Engineer: An aspartate flanked by glycines, in a loop otherwise rich in leucine and proline, marks this site on the TIGR03067 domain-containing protein from Rhodopirellula maiorica. The binder is a nanobody, numbered sequentially rather than by an antibody scheme.

Target: MSDVATGTEAVPTAAILGSWKATDTEDGTVWLFTENGKVKATPEPGLTGTFTHPQNDVLVIAWDDPEAGTITFDVRITENEMERRVISIDLGDGPLPADGPVTIMNRTGE

Starting binder: DVQLVESGGGLVQPGGSLRLSCAASESIASVEFMAWYRQGPGEQRELVAVISNNGNTKYADSVKGRFTISRDNAKNMVYLLMSNLRPEDTAVYYCNRYYYGPWGQGTQVTVSS

Structure prediction before any mutation:
């Protein structure tokens, strides 16, 4: 039996990889997270950026557009479901907090 | 799909004021950030102002002290009060969620003497 993890849960970045669609919108946007640390929303509006996962329950996206800054989420990721809540954005002079709802995202098979 | 319709633009002399309105087709009370953007002729769209659902705001340096963003969640409205307008404020103004598409038609603001 080789599916037993070590005492350290070693691949949080692997859990987020792939494609996700939010369940609370009908706009058809798919969020793609790739192994090189890039995130892209398709089709339009062409949101692209770099993500980091500094802790299991935190996702940070730094948008390629520098005026967009960064966004920080609380996340909880399973194989096919991600719970995501916006915590803040930072436009270059410190975090601007939000108090948003949890959004459920489903893996879309890409 | 939340639809956003911008209005309130027009022709105004330098130093004048305008209030832009953005009507949402659905509740925006839980939308974490609402924003105004603008795009001048041949230019990239730029963020003008953002407001959180808690009422926290940030502004582009070019508009600080002259523009005020506000939201009325009960009416599903977002506003941009523009004061002391300058020719460089001439643009089509768009309301949207923070870095969310698609975009509406916008409302044209023209500042001309």
């Amino acid at each position: 039996m080789s599916d037993v993890a070590t005492g350290t849960e070693a691949v949080p970045t692997a859990a987020i990889l792939g494609s996700w669609k939010a369940t609370d919108t009908e706009d058809g946007t798919v969020w793609l997270f790739t192994e090189n640390g890039k995130v892209k929303a398709t089709p339009e509006p062409g949101l692209t950026g770099t993500f980091t996962h500094p802790q299991n329950d935190v996702l940070v996206i730094a948008w390629d557009d520098p005026e967009a800054g960064t966004i920080t989420f609380d996340v909880r990721i399973t194989e096919n479901e991600m719970e995501r809540r916006v915590i803040s954005i930072d436009l270059g002079d410190g975090p601007l907090p939000a108090d948003g709802p949890v959004t459920i995202m489903n893996r879309t098979g890409e | 799909d939340v639809q956003l319709v911008e209005s309130g633009g027009g022709l105004v002399q330098p130093g004048g004021s305008l209030r832009l309105s953005c009507a949402a087709s659905e509740s925006i009370a839980s939308v974490e950030f609402m924003a105004w953007y603008r795009q001048g002729p041949g230019e990239q769209r730029e963020l003008v102002a953002v407001i959180s659902n808690n009422g926290n705001t940030k502004y582009a340096d070019s508009v600080k002290g002259r523009f005020t963003i506000s939201r009325d969640n009960a009416k599903n409205m977002v506003y941009l009060l523009m004061s002391n307008l300058r020719p460089e404020d001439t643009a089509v103004y768009y309301c949207n969620r923070y870095y969310y598409g698609p975009w509406g038609q916008g409302t044209q603001v023209t500042v001309s003497s």

Analyst: That aspartate is the target's D93, near its hydrophobic I89, L91 and L96. Every structure and binding outcome here is a computational prediction, not a measurement.

Engineer: Might Y98W, in CDR3, be expected to bind more poorly than the starting design?

Analyst: No; binding should be similar. Tyrosine lies against the target's A68, I71 and I89. Tryptophan adds L91 but drops the hydrogen bond to A68's backbone, and the binder shifts, giving up contacts at its V50 and Y100. These changes may cancel. The start remains the running best.

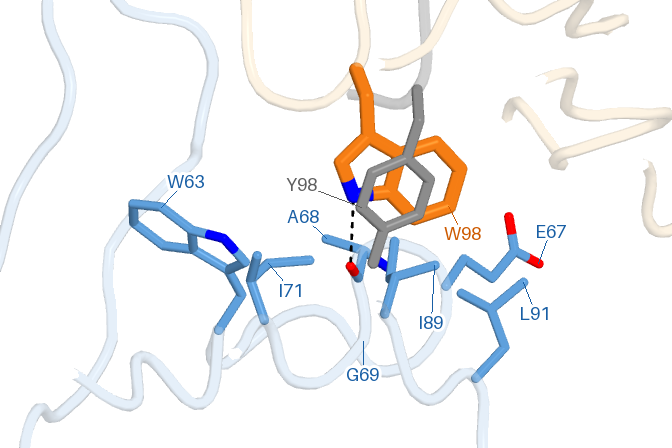
Y98W near the target's A68, I71, I89 and L91, with the old side chain gray, the new one orange and target residues blue. Only one of the repeated predictions is pictured each time, with dashes for its possible hydrogen bonds; the text counts only contacts that most of the models share.

Engineer: Label F33I+Y99M+G101E as a predicted gain, loss or neutral.

Analyst: Loss, with no reliable pose. In CDR1, the binder's F33 covers the target's V86, I89, L96 and A98, while in CDR3 its Y99 hydrogen-bonds to the target's D65. Both rings go, and an acid joins a binder facing an acidic surface. Any of these could hurt.

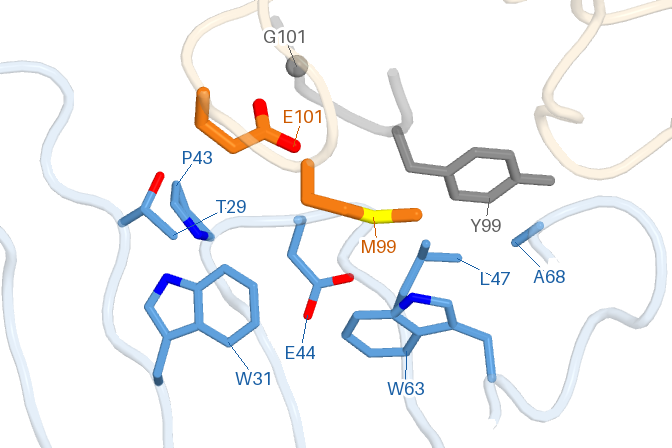
Y99M and G101E with the target's W31, E44, L47, W63 and A68.

Engineer: True or false: F33Y+R97N is predicted to bind less tightly than the running best.

Analyst: True, and its placement is uncertain. Tyrosine brings a hydroxyl to F33's hydrophobic patch. The binder's R97 only grazes the target's T25, but its charge may suit this acidic protein. The two effects can't be separated.

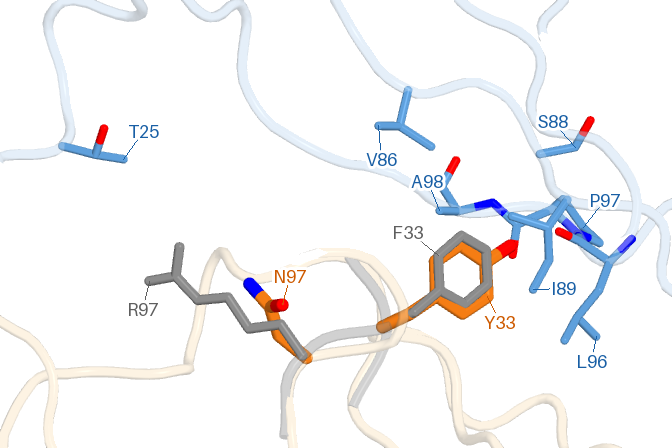
F33Y and R97N laid onto the earlier pose, near the target's T25, V86, I89 and L96.

Engineer: What is your best estimate: does F33L+Y98S+Y100W strengthen, weaken or preserve binding?

Analyst: Weakens, by this estimate, leaving no dependable pose. Leucine and serine offer less surface than the rings they replace, and tryptophan displaces a tyrosine hydrogen-bonded to the target's D27. Lost hydrophobic coverage is a plausible cause.

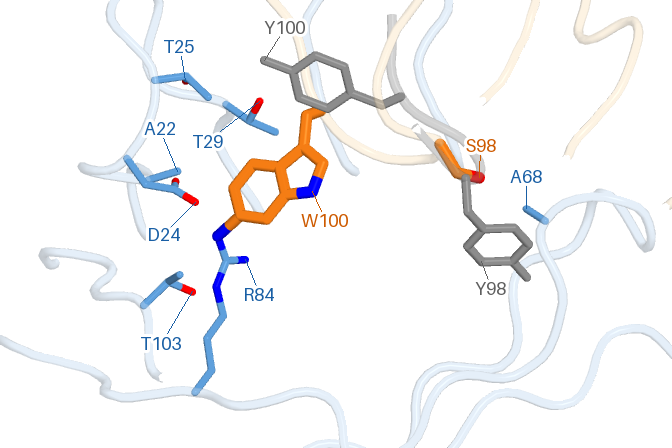
Y100W and Y98S with the target's D24, T25, A68 and R84.

Engineer: Is N56G, in CDR2, predicted to bind more strongly?

Analyst: Yes, it appears to. Asparagine rests on the target's L96, which glycine hardly reaches, but the neighbors adjust. The binder's V50 moves from I89 to L96, and its S52 and K58 gain hydrogen bonds to the target backbone at P97 and D93, although Y100 leaves D27. Glycine may help CDR2 settle in this design, which becomes the running best.

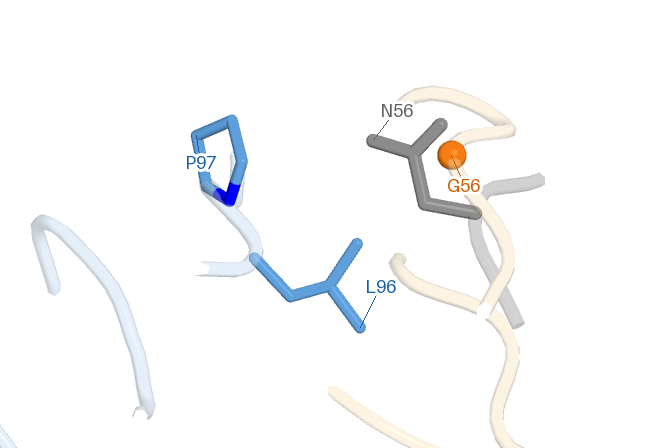
N56G beside the target's L96 and P97.

Engineer: Would F33H+N54M be modelled as binding less well than the running best?

Analyst: Yes, far less well, without a convincing pose. Histidine puts a smaller, polar ring where F33 spans the target's V86, S88, I89 and L96 through A98. Methionine replaces a CDR2 asparagine lying against A98. I suspect the histidine, but neither mutation is isolated.

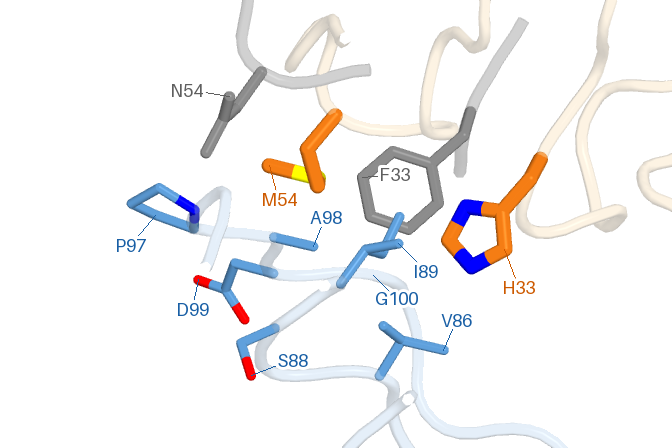
F33H and N54M with the target's V86, I89, P97 and A98.

Engineer: Might V50I+S52N+N54V be expected to bind more poorly?

Analyst: Yes, poorer binding is expected. Isoleucine touches the target's I89 instead of L96. The new N52 keeps the hydrogen bond to P97's backbone, but positions 52 and 54 both lose A98, and valine only brushes D99. Together they seem to loosen CDR2's fit.

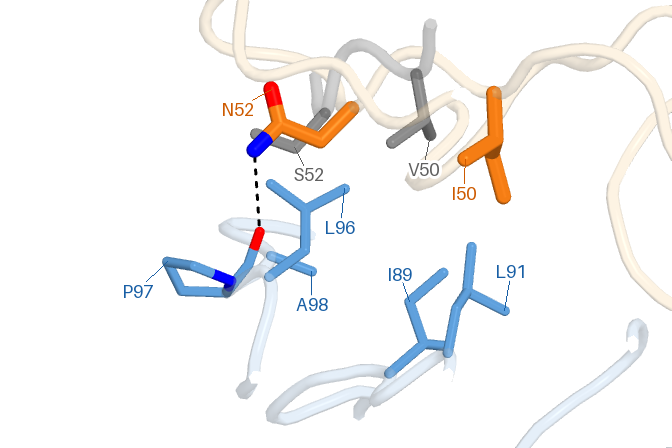
V50I and S52N near the target's I89, L96, P97 and A98.

Engineer: Is K58H+Y99P a predicted gain, loss or neutral?

Analyst: Gain. In CDR2, histidine trades lysine's salt bridge with the target's D93 for a hydrogen bond, and leans on L91 instead of L96. Proline meets the target's L47 rather than E67 and A68, perhaps stiffening CDR3. The binder's own L47 and N54 gain hydrogen bonds to E67 and the P97 backbone respectively, and its V50 moves onto L91. Both mutations join the running best and share the credit.

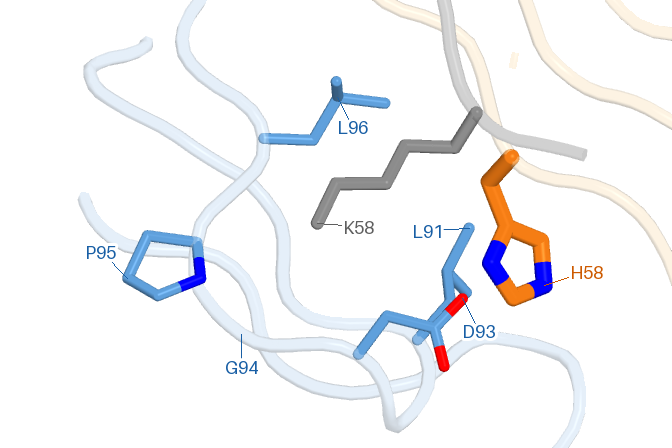
K58H beside the target's L91, D93 and L96.

Engineer: True or false: E32L+S52T should bind less tightly than the running best.

Analyst: True, predicted binding is much weaker, and no pose is trustworthy. The binder's E32, in CDR1, lies against the target's V86, A98 and G100, and leucine removes its charge. Threonine adds a methyl that might crowd S52's hydrogen bond to the target's P97 backbone.

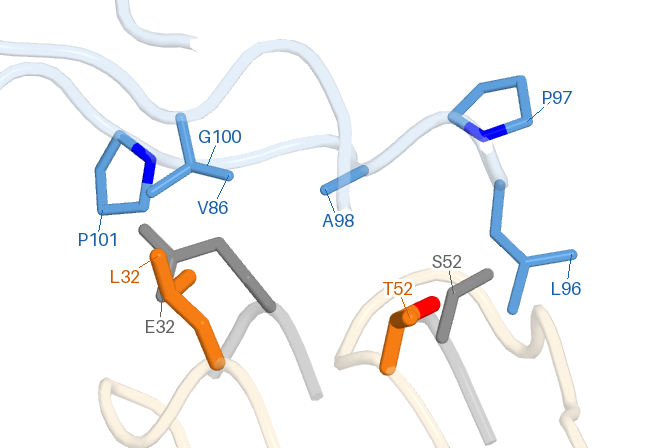
E32L and S52T with the target's V86, P97, A98 and G100.

Engineer: Do you estimate that E32L alone strengthens, weakens or preserves binding?

Analyst: Weakens it greatly, by this estimate, again with no settled pose. This mutation could therefore account for the previous loss. The contacts don't explain it, since the glutamate has no salt bridge to lose. Perhaps its unbranched stem fits while its charged tip stays in water.

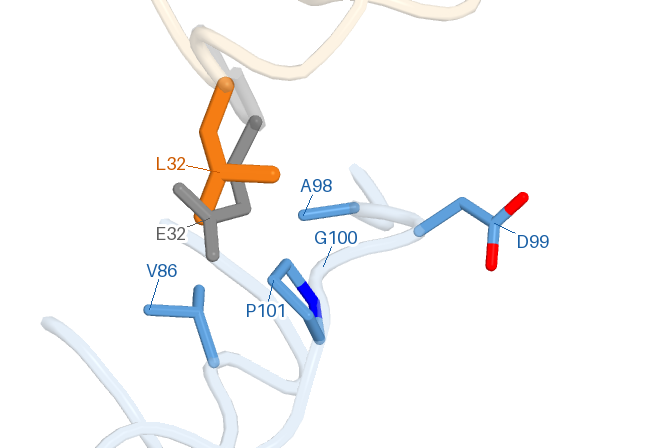
E32L near the target's V86, A98 and G100.

Engineer: Is H58L+Y98L predicted to bind more strongly?

Analyst: No, it appears to bind far more weakly. The new L58 loses the target's L91 and D93. L98 touches I89 and L91 but gives up A68 and its backbone hydrogen bond. The pose moves, and both CDR2 hydrogen bonds to the target's P97 disappear. Hydrophobicity alone seems a poor substitute for this pair of rings.

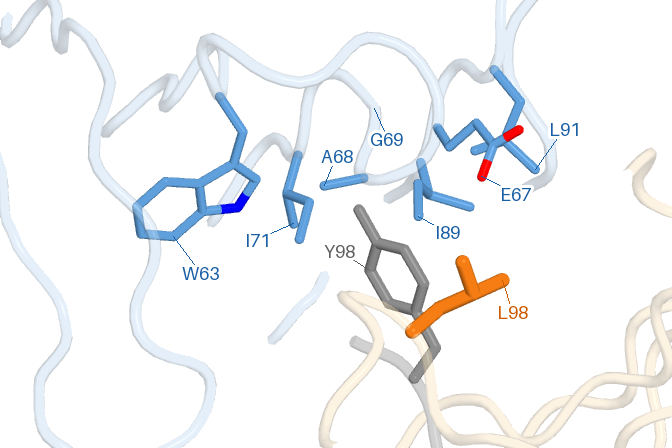
Y98L with the target's A68, I89 and L91.

Engineer: Would S30N+G56N+H58F be expected to bind less well than the running best?

Analyst: Yes, much less well, and it can't be placed reliably. Asparagines replace a CDR1 serine touching the target's P101 and the glycine near L96. Phenylalanine keeps a ring at 58 but cannot hydrogen-bond to the target's D93, which may be the cost.

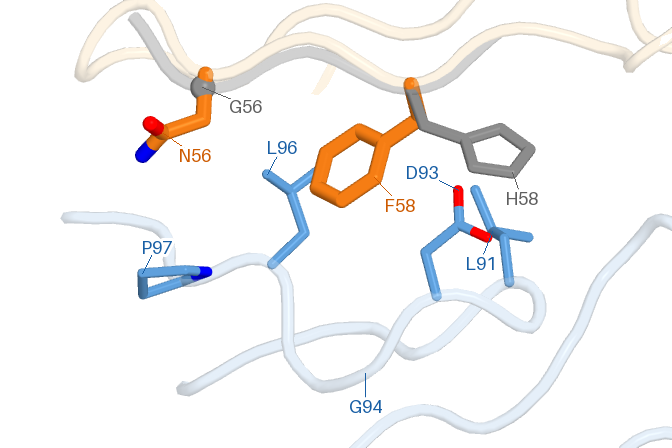
H58F and G56N laid onto the earlier pose, near the target's L91, D93, L96 and P97.

Engineer: Might G56N by itself be expected to bind more poorly?

Analyst: No; binding should be similar. Asparagine contacts the target's L96 and P97 and hydrogen-bonds to P97's backbone, while the binder's N54 loses that bond, apparently an even exchange. Glycine's earlier advantage seems to depend on context, and this reversal alone doesn't explain the previous loss. The running best keeps G56.

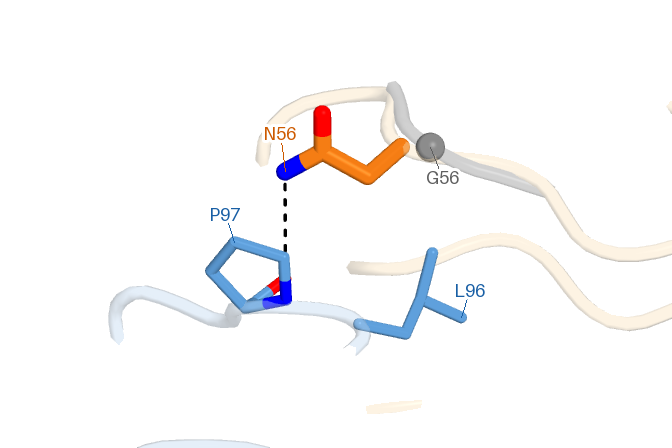
G56N beside the target's L96 and P97.

Engineer: How would you label F33M+S52A+Y100F: predicted gain, loss or neutral?

Analyst: A large loss, with no credible pose. Methionine replaces F33's flat ring with a flexible chain. The other mutations remove hydroxyls: S52's bonds to the target's P97 backbone, and Y100's now bonds, presumably, to its D65. All three are plausible contributors.

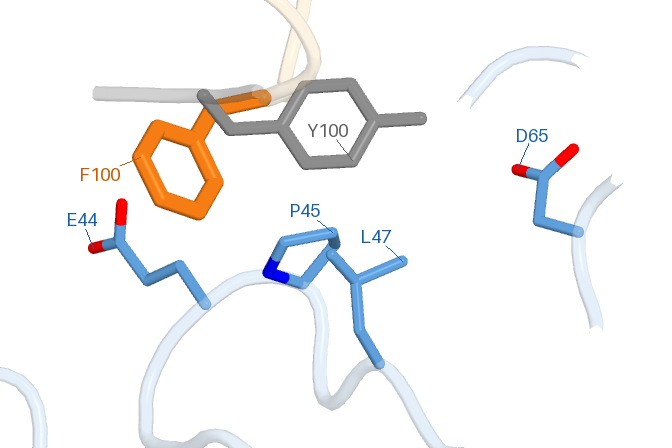
Y100F near the target's E44, L47 and D65.

Engineer: True or false: S30N+V31I+Y98F is predicted to bind less tightly than the running best.

Analyst: False; it should bind more tightly. Phenylalanine gives up the hydrogen bond to the target's A68 backbone but keeps A68 and I89 and adds E67 and L91. N30 touches the target's P101 as serine does, and position 31 has no consistent contact either way. The broader ring contact may drive the gain, though it isn't isolated. All three enter the running best.

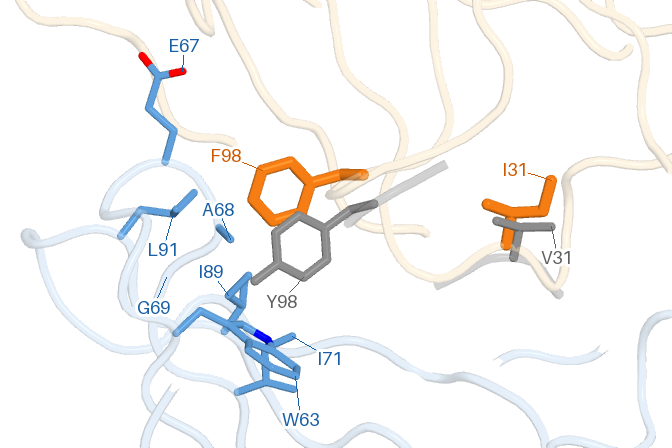
Y98F and V31I, with the target's E67, A68, I89 and L91.

Engineer: By your estimate, does E32I+F33N strengthen, weaken or preserve binding?

Analyst: Weakens it sharply, by this estimate, and the pose is unresolved. Isoleucine, like leucine earlier, puts a branched hydrocarbon where glutamate meets the target's V86, A98 and G100. Asparagine is small and polar for F33's patch. Either might be enough.

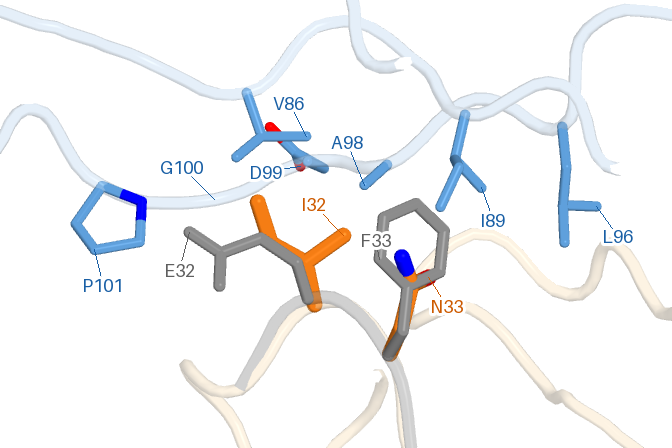
E32I and F33N laid onto the earlier pose, near the target's V86, I89, L96 and A98.

Engineer: Which design comes out best overall?

Analyst: The one carrying S30N+V31I+N56G+K58H+Y98F+Y99P. It is predicted to bind far better than the start, with moderate confidence in its interface.

Final binder: DVQLVESGGGLVQPGGSLRLSCAASESIANIEFMAWYRQGPGEQRELVAVISNNGGTHYADSVKGRFTISRDNAKNMVYLLMSNLRPEDTAVYYCNRFPYGPWGQGTQVTVSS

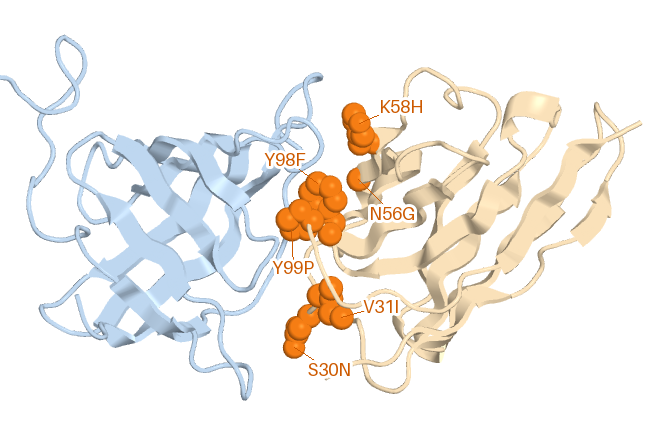
The final complex, with the target pale blue, the binder pale orange and side chains that differ from the start as orange spheres.

Engineer: What does this target want from a binder?

Analyst: The predictions favor aromatic rings on its hydrophobic surface: binder F33 over V86, I89, L96 and A98, and binder F98 over A68, I89 and L91. Around these they favor hydrogen bonds, from the binder's S52, N53 and N54 to the target backbone at P97 and D99, from H58 to D93, and from Y100 to D65. Glutamate suits binder position 32, proline fits at 99, and 56 accepts glycine or asparagine in the later setting.

They argue against branched hydrophobic residues at 32, most clearly leucine. Replacing F33, removing the ring at 98 or making 58 nonpolar also accompanies predicted losses every time, although always alongside other mutations.